Substitutions in a minibinder against a plant pentacotripeptide-repeat protein

The target was the pentacotripeptide-repeat region of PRORP domain-containing protein, from Mesangiospermae.

Target sequence: MERALSLLLSRGFPVDSAAGDAFLRYYSRFASLDDLEGVYAWLKRSRHLPRPAGIRAVALAYVRDRELYRLGRFLRDVGLGRKDLGNLLWNLLLLSYAAAFKMKSLQREFLNMVRAGFCPDVTTFNVRLLAFSRMSMFWDLHLSLDHMQRAGIVPDLVTYGCVVDSYLDRRLGRNLRFALDKMNLDDPPRVSTDSLVFEAFGKGSFHSTAEAFLEFRRNSPWTYRKVVATYLRKQYRSDRNQIFWNY

Starting binder sequence: GLSYEERKKKVEEYMKKNKKTYDKLVQKVEKEVEEMGLTDKNFKEVLFKYKDEFQKLNKFVYDLD

Backbone model:
């Protein structure tokens, strides 16, 4: 496909940034990583800056193949200081470390993001929470939830999934209430987190089931409180050893 | 450094080896909070009481990087 791009240019077809992004999206879906990198290198030599859609497409290809070191190099090559991209590059860099089980690097680069003048958002916090939840790092999970609250970051459905799944996997349903009481229980459920996290981490039991509830009963005035309560009722209906009355 | 697959394997082995210890520690927190009273303040105090034990278990994951 790099040959097709070269052919278009040899025939005098100009490639602008939108066309460049289209090539990145196409190669991400249908070509090898080597071919994708070739397209990116060609666009860079042509002084076309990648746009968010192209960056996301390249990142997706690296995540699918678990080429997380190469993803990090790509993001640094694009330029972590680009404020016009918002948090996109930083959130993807943190995702690469979290997915790769590189927890020192994750925490260090979270701090570097702040020091560089970028404000962590719900995606930023959920990348850390997903990593902690997957590795059963319960203490770090609670510290990160407290940090998220102090920073004023509104939890979303991914946040709830990290908390609910972590507690229930450990049979700690009685203490789940204390974790959730600091969150936005009366808000309608939403996913504000960058969907690329799902390629690296998937969706847990709570998140997937919550989406099924929301789809099945679209006219219901769902809140996180109602979704949690419904989930616990279905999940533990026959569990004689635990009773979850509050969620 | 370690490849992605090598790091994943080491983390999975560590998690399997230490899952019961982690779960017992968290269940100990739950039991002590229940005995003191189910409040956010008591939960945080008991959780902090076991800070060093949690950090000791987490050290392997951080040292892998």

All structures and binding outcomes described here were computed, and none was measured.

The first candidate carried Val11→Ile in the binder's first helix, where the valine lay against the target's Phe101 and Met135. Predicted binding was essentially unchanged, and the starting design remained the parent. Isoleucine touched the same residues, which suggests that this hydrophobic patch had room for an extra methyl group but little use for it.

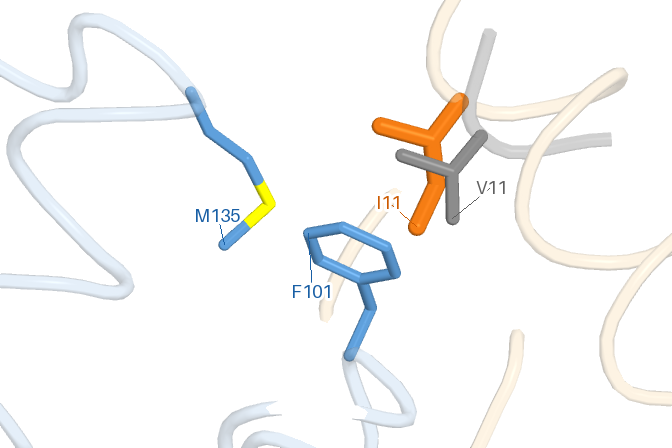
Val11→Ile beside target Phe101 and Met135, with the old side chain in gray, the new one in orange and the target's residues in blue. The close-ups each come from a single predicted structure, whose polar contacts are dashed; a bond that most other predictions lack is treated as absent in the text.

Lys8→Leu, a turn earlier in the same helix, replaced a lysine that rested on the target's Phe101. This candidate ranked lower and was dropped. Leucine still reached Phe101, but the binder's Tyr4 lost contact with that ring, along with its hydrogen bond to the target's Arg66. The branched side chain may have disturbed the neighboring tyrosine.

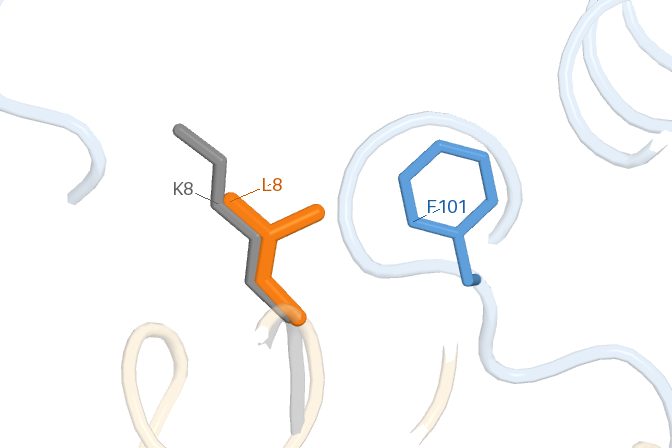
Lys8→Leu next to the target's Phe101.

Met15→Lys put a charge at a first-helix position that had been touching the target's Met135. The predicted effect was neutral, so the parent was kept. Lysine preserved that contact and added a hydrogen bond to the backbone of the target's Arg134. Its aliphatic stem probably stood in for methionine, while the new bond may only have repaid the cost of drawing the amine out of water.

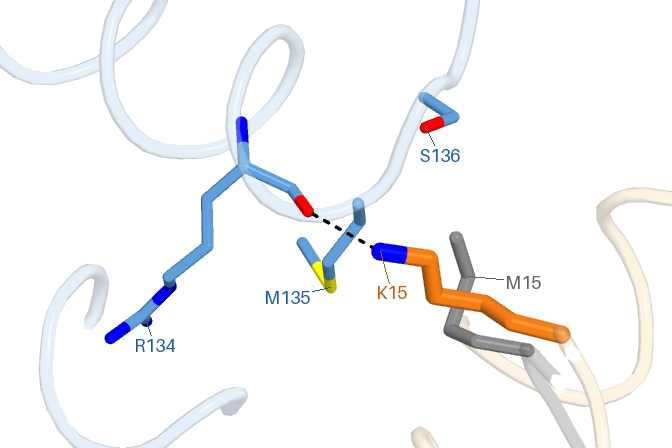
Met15→Lys with target residues Arg134, Met135 and Ser136.

In the loop between the binder's helices, Thr39→Asn changed a residue that only grazed the target's Phe178. The candidate ranked level with the parent and was not carried forward. Asparagine stayed just as marginal to the ring, as might be expected when one small polar residue replaces another at the edge of an interface.

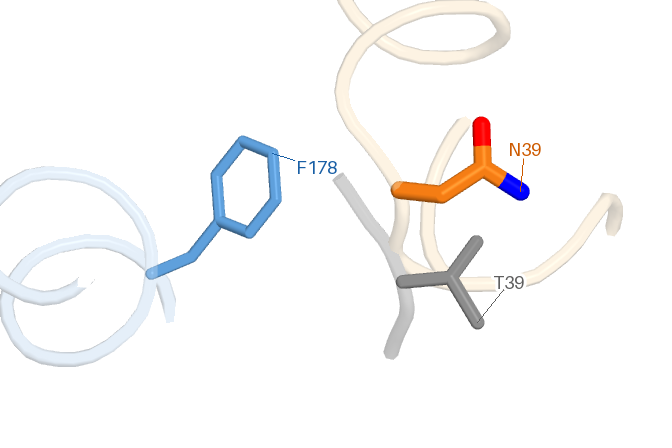
Thr39→Asn near the target's Phe178.

Glu30→Lys reversed a charge in the first helix, where the glutamate met the target's Leu172 and Asn175. The modelled interaction was about as strong as before, and the parent stood. Lysine stayed on Leu172 but left Asn175, while the binder's Leu47 gained a backbone hydrogen bond to the target's Trp139. Since either charge served about equally, charge seemed to matter little at position 30.

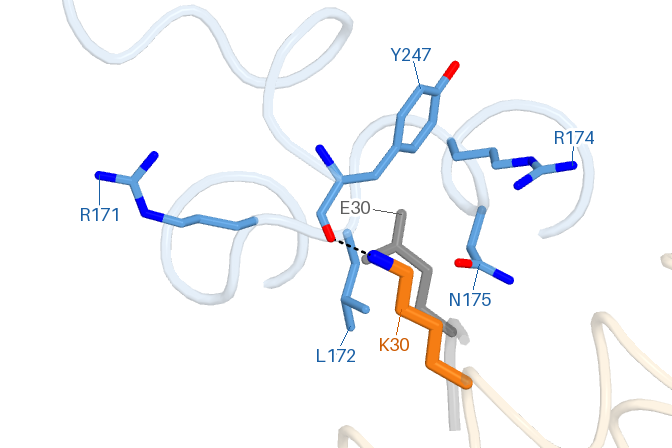
Glu30→Lys among target residues Arg171, Leu172, Arg174 and Asn175.

In the second helix, Asn58→Met replaced a residue that touched the target's Met137 and hydrogen-bonded to its Asp140. Predicted binding improved, and this candidate became the parent. Methionine kept the Met137 contact and gave up the hydrogen bond. Elsewhere, binder Tyr22 gained a hydrogen bond to the backbone of target Trp139 and binder Phe43 reached target Phe138, although the binder's Leu47 and Val61 lost some contact. The gain may have come from a more hydrophobic partner for Met137, or from these wider adjustments.

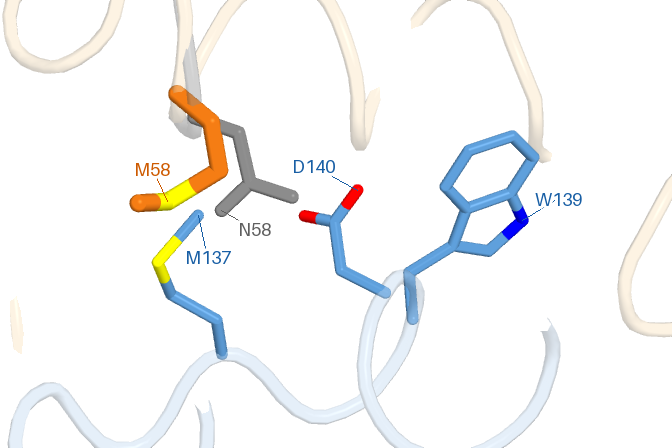
Asn58→Met with the target's Met137, Trp139 and Asp140.

Leu38→Ile was made in the loop of the new parent, where the leucine leaned on the target's Phe178. The predicted effect was negative, and leucine stayed. Isoleucine touched the same ring and nothing else shifted, so the contacts did not explain the loss. Branching closer to the backbone may have suited the loop less well.

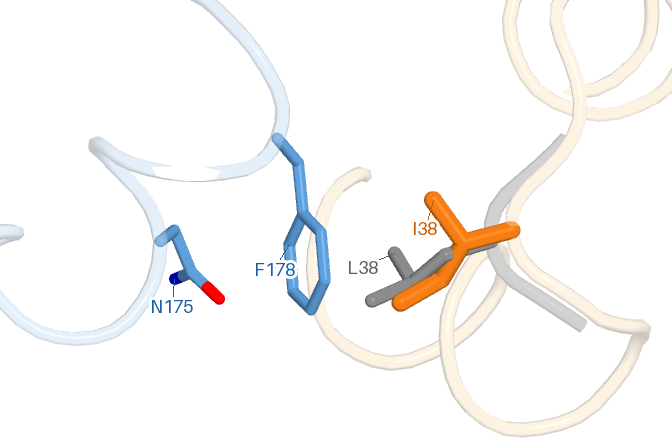
Leu38→Ile beside target Asn175 and Phe178.

Glu34→Met, late in the first helix, removed a carboxylate that hydrogen-bonded to the target's Asn175. The modelled interaction got weaker, and the candidate was set aside. Methionine lay along the target's Arg174 without replacing that bond, and binder Tyr22 lost its hold on target Met137 and the Trp139 backbone. A nonpolar side chain was probably a poor match for this polar spot.

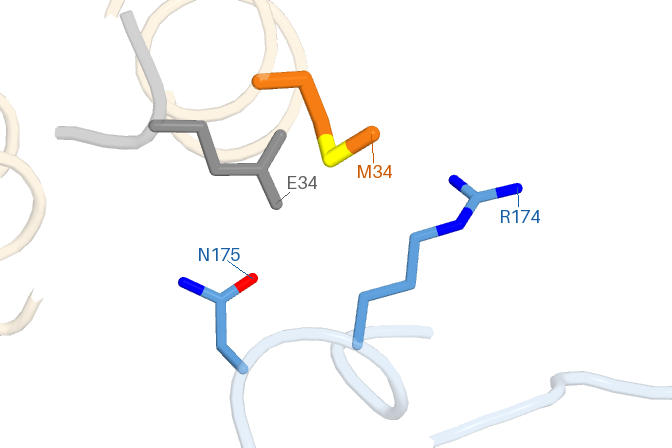
Glu34→Met with the target's Arg174 and Asn175.

Phe54→Ile took an aromatic ring out of the second helix, where it had met the target's Phe138 and Trp139. Predicted binding was reduced, so phenylalanine was retained. Isoleucine reached only Trp139. The binder's Phe43 also came away from Phe138, and its Tyr22 from target Met137 and Trp139. The smaller side chain appeared unable to span the target's adjacent aromatic rings.

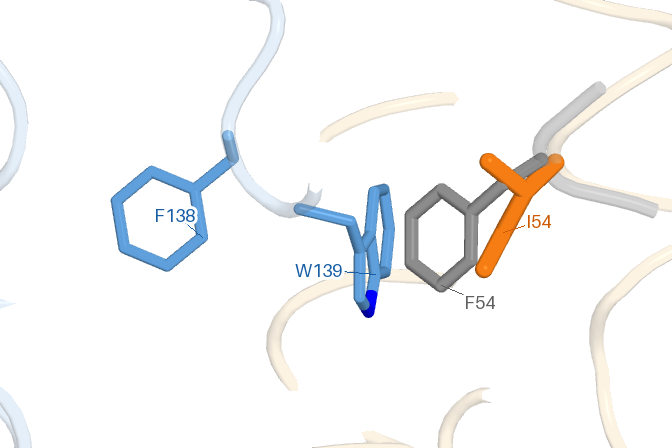
Phe54→Ile against target Phe138 and Trp139.

The next candidate combined Lys19→Leu, Met58→Gly and Tyr62→His. In the parent, Lys19 in the first helix just brushed the target's Asp169. In the second helix, Met58 touched target Met137, while Tyr62 lay against target Met103, Lys104 and Met137 and hydrogen-bonded to Asp140. The candidate ranked far lower and was discarded. It could not be placed reliably on the target, so no new contacts could be read. Glycine removes a side chain and tends to destabilize helices, and histidine lacks tyrosine's reach, but the loss could not be assigned to any one substitution.

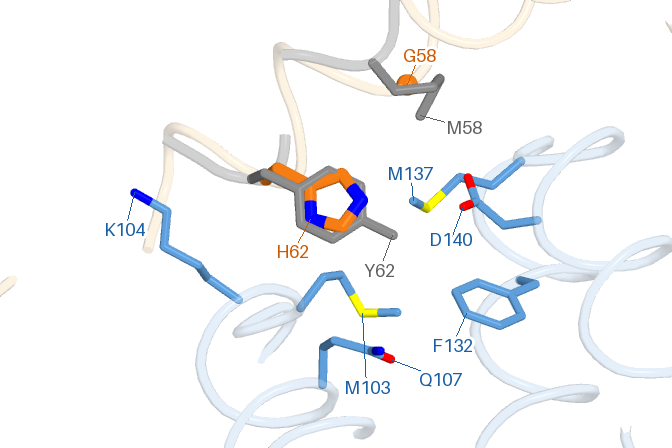
Tyr62→His and Met58→Gly with target residues including Met103, Lys104, Met137 and Asp140.

Asp63→Pro, near the end of the second helix, replaced an aspartate that formed a salt bridge with the target's Lys104. The predicted effect was strongly negative, and the parent was kept. No dependable bound arrangement emerged. Proline has neither a negative charge nor a backbone amide hydrogen, so it may have both removed the salt bridge and distorted the segment carrying the binder's Tyr62 and Asp65.

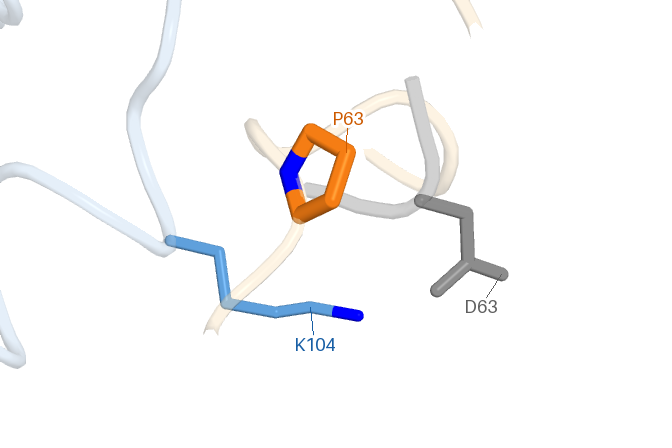
Asp63→Pro laid onto the parent's pose, next to the target's Lys104.

Arg7→Ile, Val26→Ser and Lys51→Arg were introduced together. In the first helix, Arg7 had touched target Phe101 and Lys102, and Val26 target Phe138 and Leu172; in the second, Lys51 had rested on target Trp139. The modelled interaction became much weaker, and none of the substitutions was kept. Ile7 held only Phe101. Ser26 stayed on Leu172 and hydrogen-bonded to the backbone of target Arg170 but left Phe138, while Arg51 still met Trp139. Thinner packing at positions 7 and 26 was a plausible cause, though neither change was tested alone.

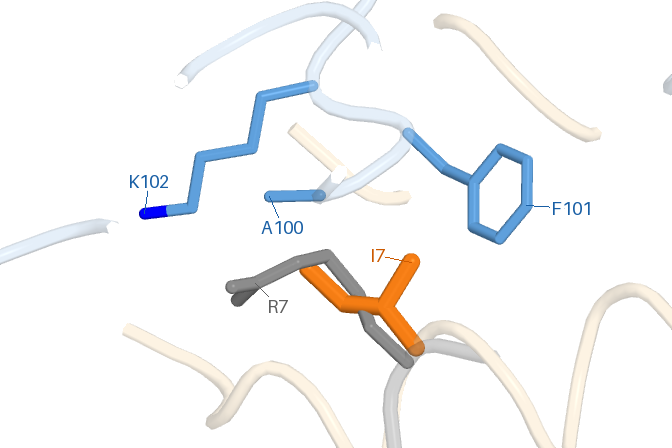
Arg7→Ile with the target's Ala100, Phe101 and Lys102.

Glu34→Asp kept the charge but shortened the side chain that hydrogen-bonded to the target's Asn175. It ranked lower than the parent, so glutamate remained. Aspartate formed a salt bridge with the target's Arg174, but the Asn175 bond disappeared, and the binder's Glu30 and Tyr22 also lost contacts. Taken with the methionine result, this suggested that charge alone was not enough and that the position needed a polar group with glutamate's reach.

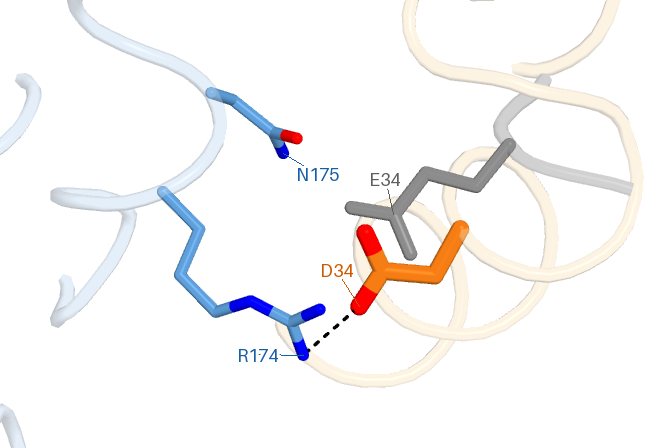
Glu34→Asp beside target Arg174 and Asn175.

Glu30→Phe placed an aromatic ring where the glutamate touched the target's Leu172 and Asn175. The modelled interaction got stronger, and the candidate became the parent, now carrying Phe30 and Met58. The ring kept the old contacts and extended to the target's Phe138, Tyr167 and Phe178. Binder Lys19 also gained a salt bridge with target Asp169. Phenylalanine probably filled a largely aromatic hollow that neither glutamate nor lysine had been able to use.

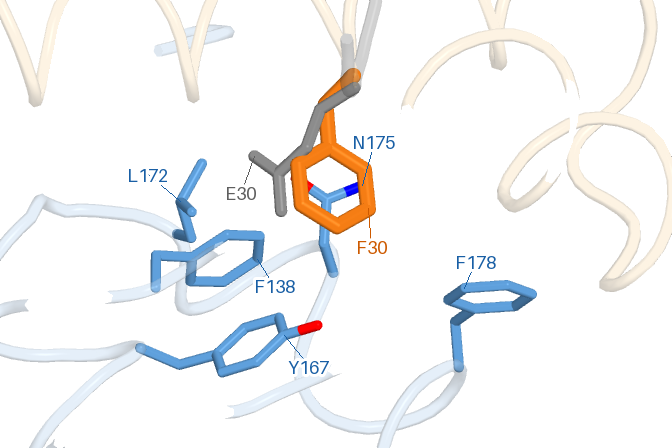
Glu30→Phe among the target's Phe138, Tyr167, Leu172, Asn175 and Phe178.

Another candidate brought together Met15→Val, Lys51→Pro and Phe54→His. In this parent, Met15 made only glancing contact with target Met135 and Ser136, while Lys51 and Phe54 both lay on target Trp139. Predicted binding was reduced, and the parent stood. Val15 remained peripheral and His54 still met Trp139, but Pro51 had no consistent contact with the target. The binder's Tyr22 and Leu25 picked up contact with Trp139, while its Phe43 left target Phe138 and its Tyr62 left target Met137. A mid-helix proline or a more polar ring at position 54 could each have contributed, and their effects were not separated.

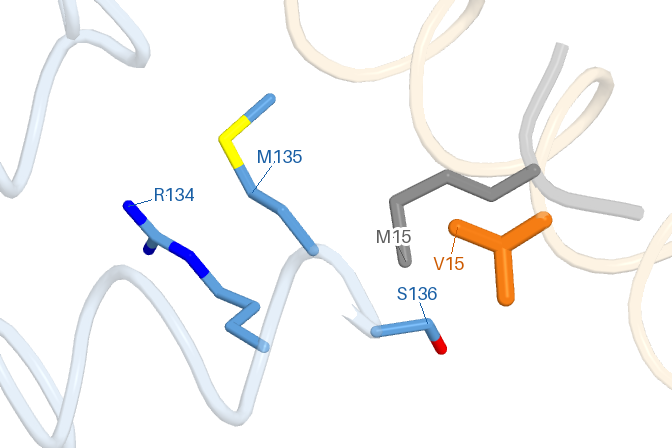
Met15→Val near target Arg134, Met135 and Ser136.

Val61→Phe enlarged a second-helix residue that scarcely reached the target's Met103 and Met135. There was no clear change in predicted binding, and the parent was retained. The ring settled against target Met135 and Met137, and binder Tyr22 gained a hydrogen bond to the backbone of target Ser136. The flexible methionines apparently accommodated the larger side chain, but the contacts did not reveal why the added packing brought no benefit.

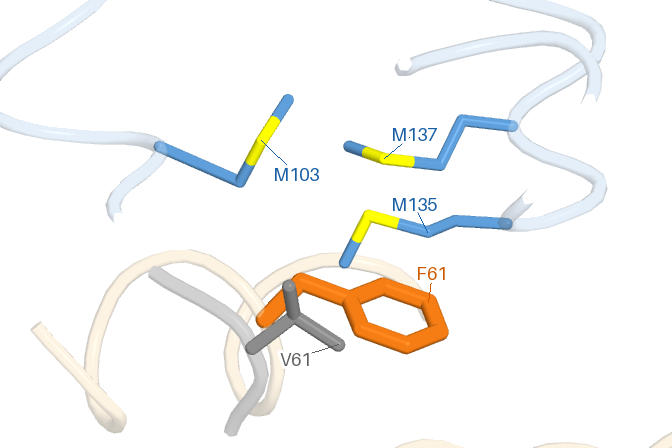
Val61→Phe with the target's Met103, Met135 and Met137.

Val26→Pro, Met58→Asn and Val61→Phe were then combined. In the parent, Val26 touched target Phe138, Met58 touched target Met137, and Val61 sat at the fringe of target Met103 and Met135. The predicted effect was positive, and all three substitutions were carried forward. Pro26 met both Phe138 and target Arg170, Asn58 kept Met137 and restored the hydrogen bond to target Asp140, and Phe61 covered Met135 and Met137. Binder Tyr22 left Met137 and formed a backbone hydrogen bond to Arg170, and binder Gln27 reached target Leu172. Proline usually strains a helix, but here it may have bent the first helix in a way that suited the surface around Arg170. That remained an inference: Pro26 was never tried alone, Phe61 alone had been neutral, and Asn58 had earlier ranked below methionine, so the gain belonged to the combination.

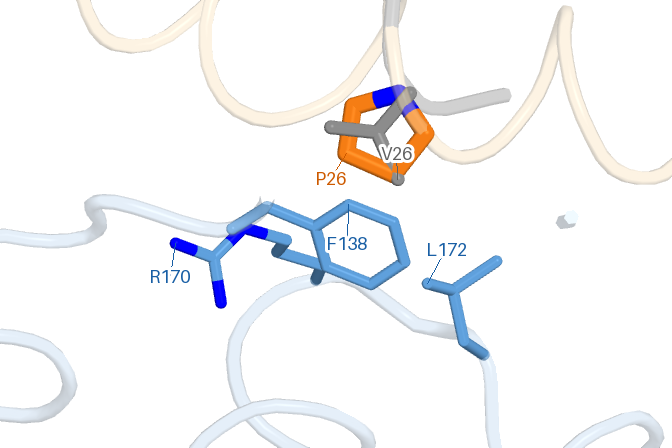
Val26→Pro beside the target's Phe138, Arg170 and Leu172.

That candidate was the best design overall. It ranked far higher than the starting binder, and its interface was predicted with confidence. With position 58 back to asparagine, it differed from the start by Val26→Pro, Glu30→Phe and Val61→Phe.

Final binder sequence: GLSYEERKKKVEEYMKKNKKTYDKLPQKVFKEVEEMGLTDKNFKEVLFKYKDEFQKLNKFFYDLD

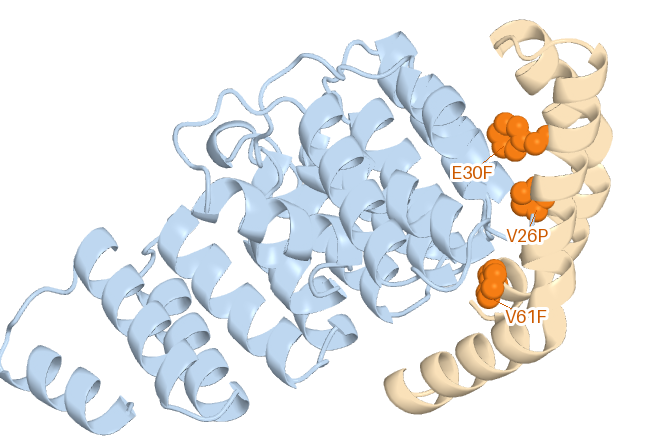
The whole final complex, with the target in pale blue, the binder in pale orange and the side chains that differ from the start as orange spheres.

Overall, the predictions favored a binder that covered the target's aromatic and methionine-rich surface with large nonpolar side chains. The clearest case was phenylalanine at binder position 30, set among target Tyr167, Leu172, Asn175 and Phe178. Phenylalanine was also preferred at position 54, across target Phe138 and Trp139, and leucine at position 38, on target Phe178. Binder Phe43 and Leu47 filled out this region, and binder Tyr4 lay by target Leu68 and Phe101, although these were never varied. Around target Met135 and Met137, position 61 accepted valine or phenylalanine. Position 58 did better with methionine as a single change, but worked well as asparagine alongside Pro26 and Phe61.

Among the polar positions, the predictions favored glutamate at 34, long enough to reach target Asn175 as well as Arg174, and lysine over leucine at 8. The best design also kept Tyr62 bonded to target Asp140 and an acidic end, Asp63 and Asp65, near target Lys102 and Lys104. The single substitutions tried at binder positions 11, 15 and 39 made little difference. The predictions argued against isoleucine at 38 or 54, a shorter or nonpolar side chain at 34, and proline at 63. With less certainty, they also argued against the changes seen only in lower-ranking combinations, such as serine at 26, proline at 51, glycine at 58 and histidine at 62. Proline was favored only at position 26, and only as part of a combination.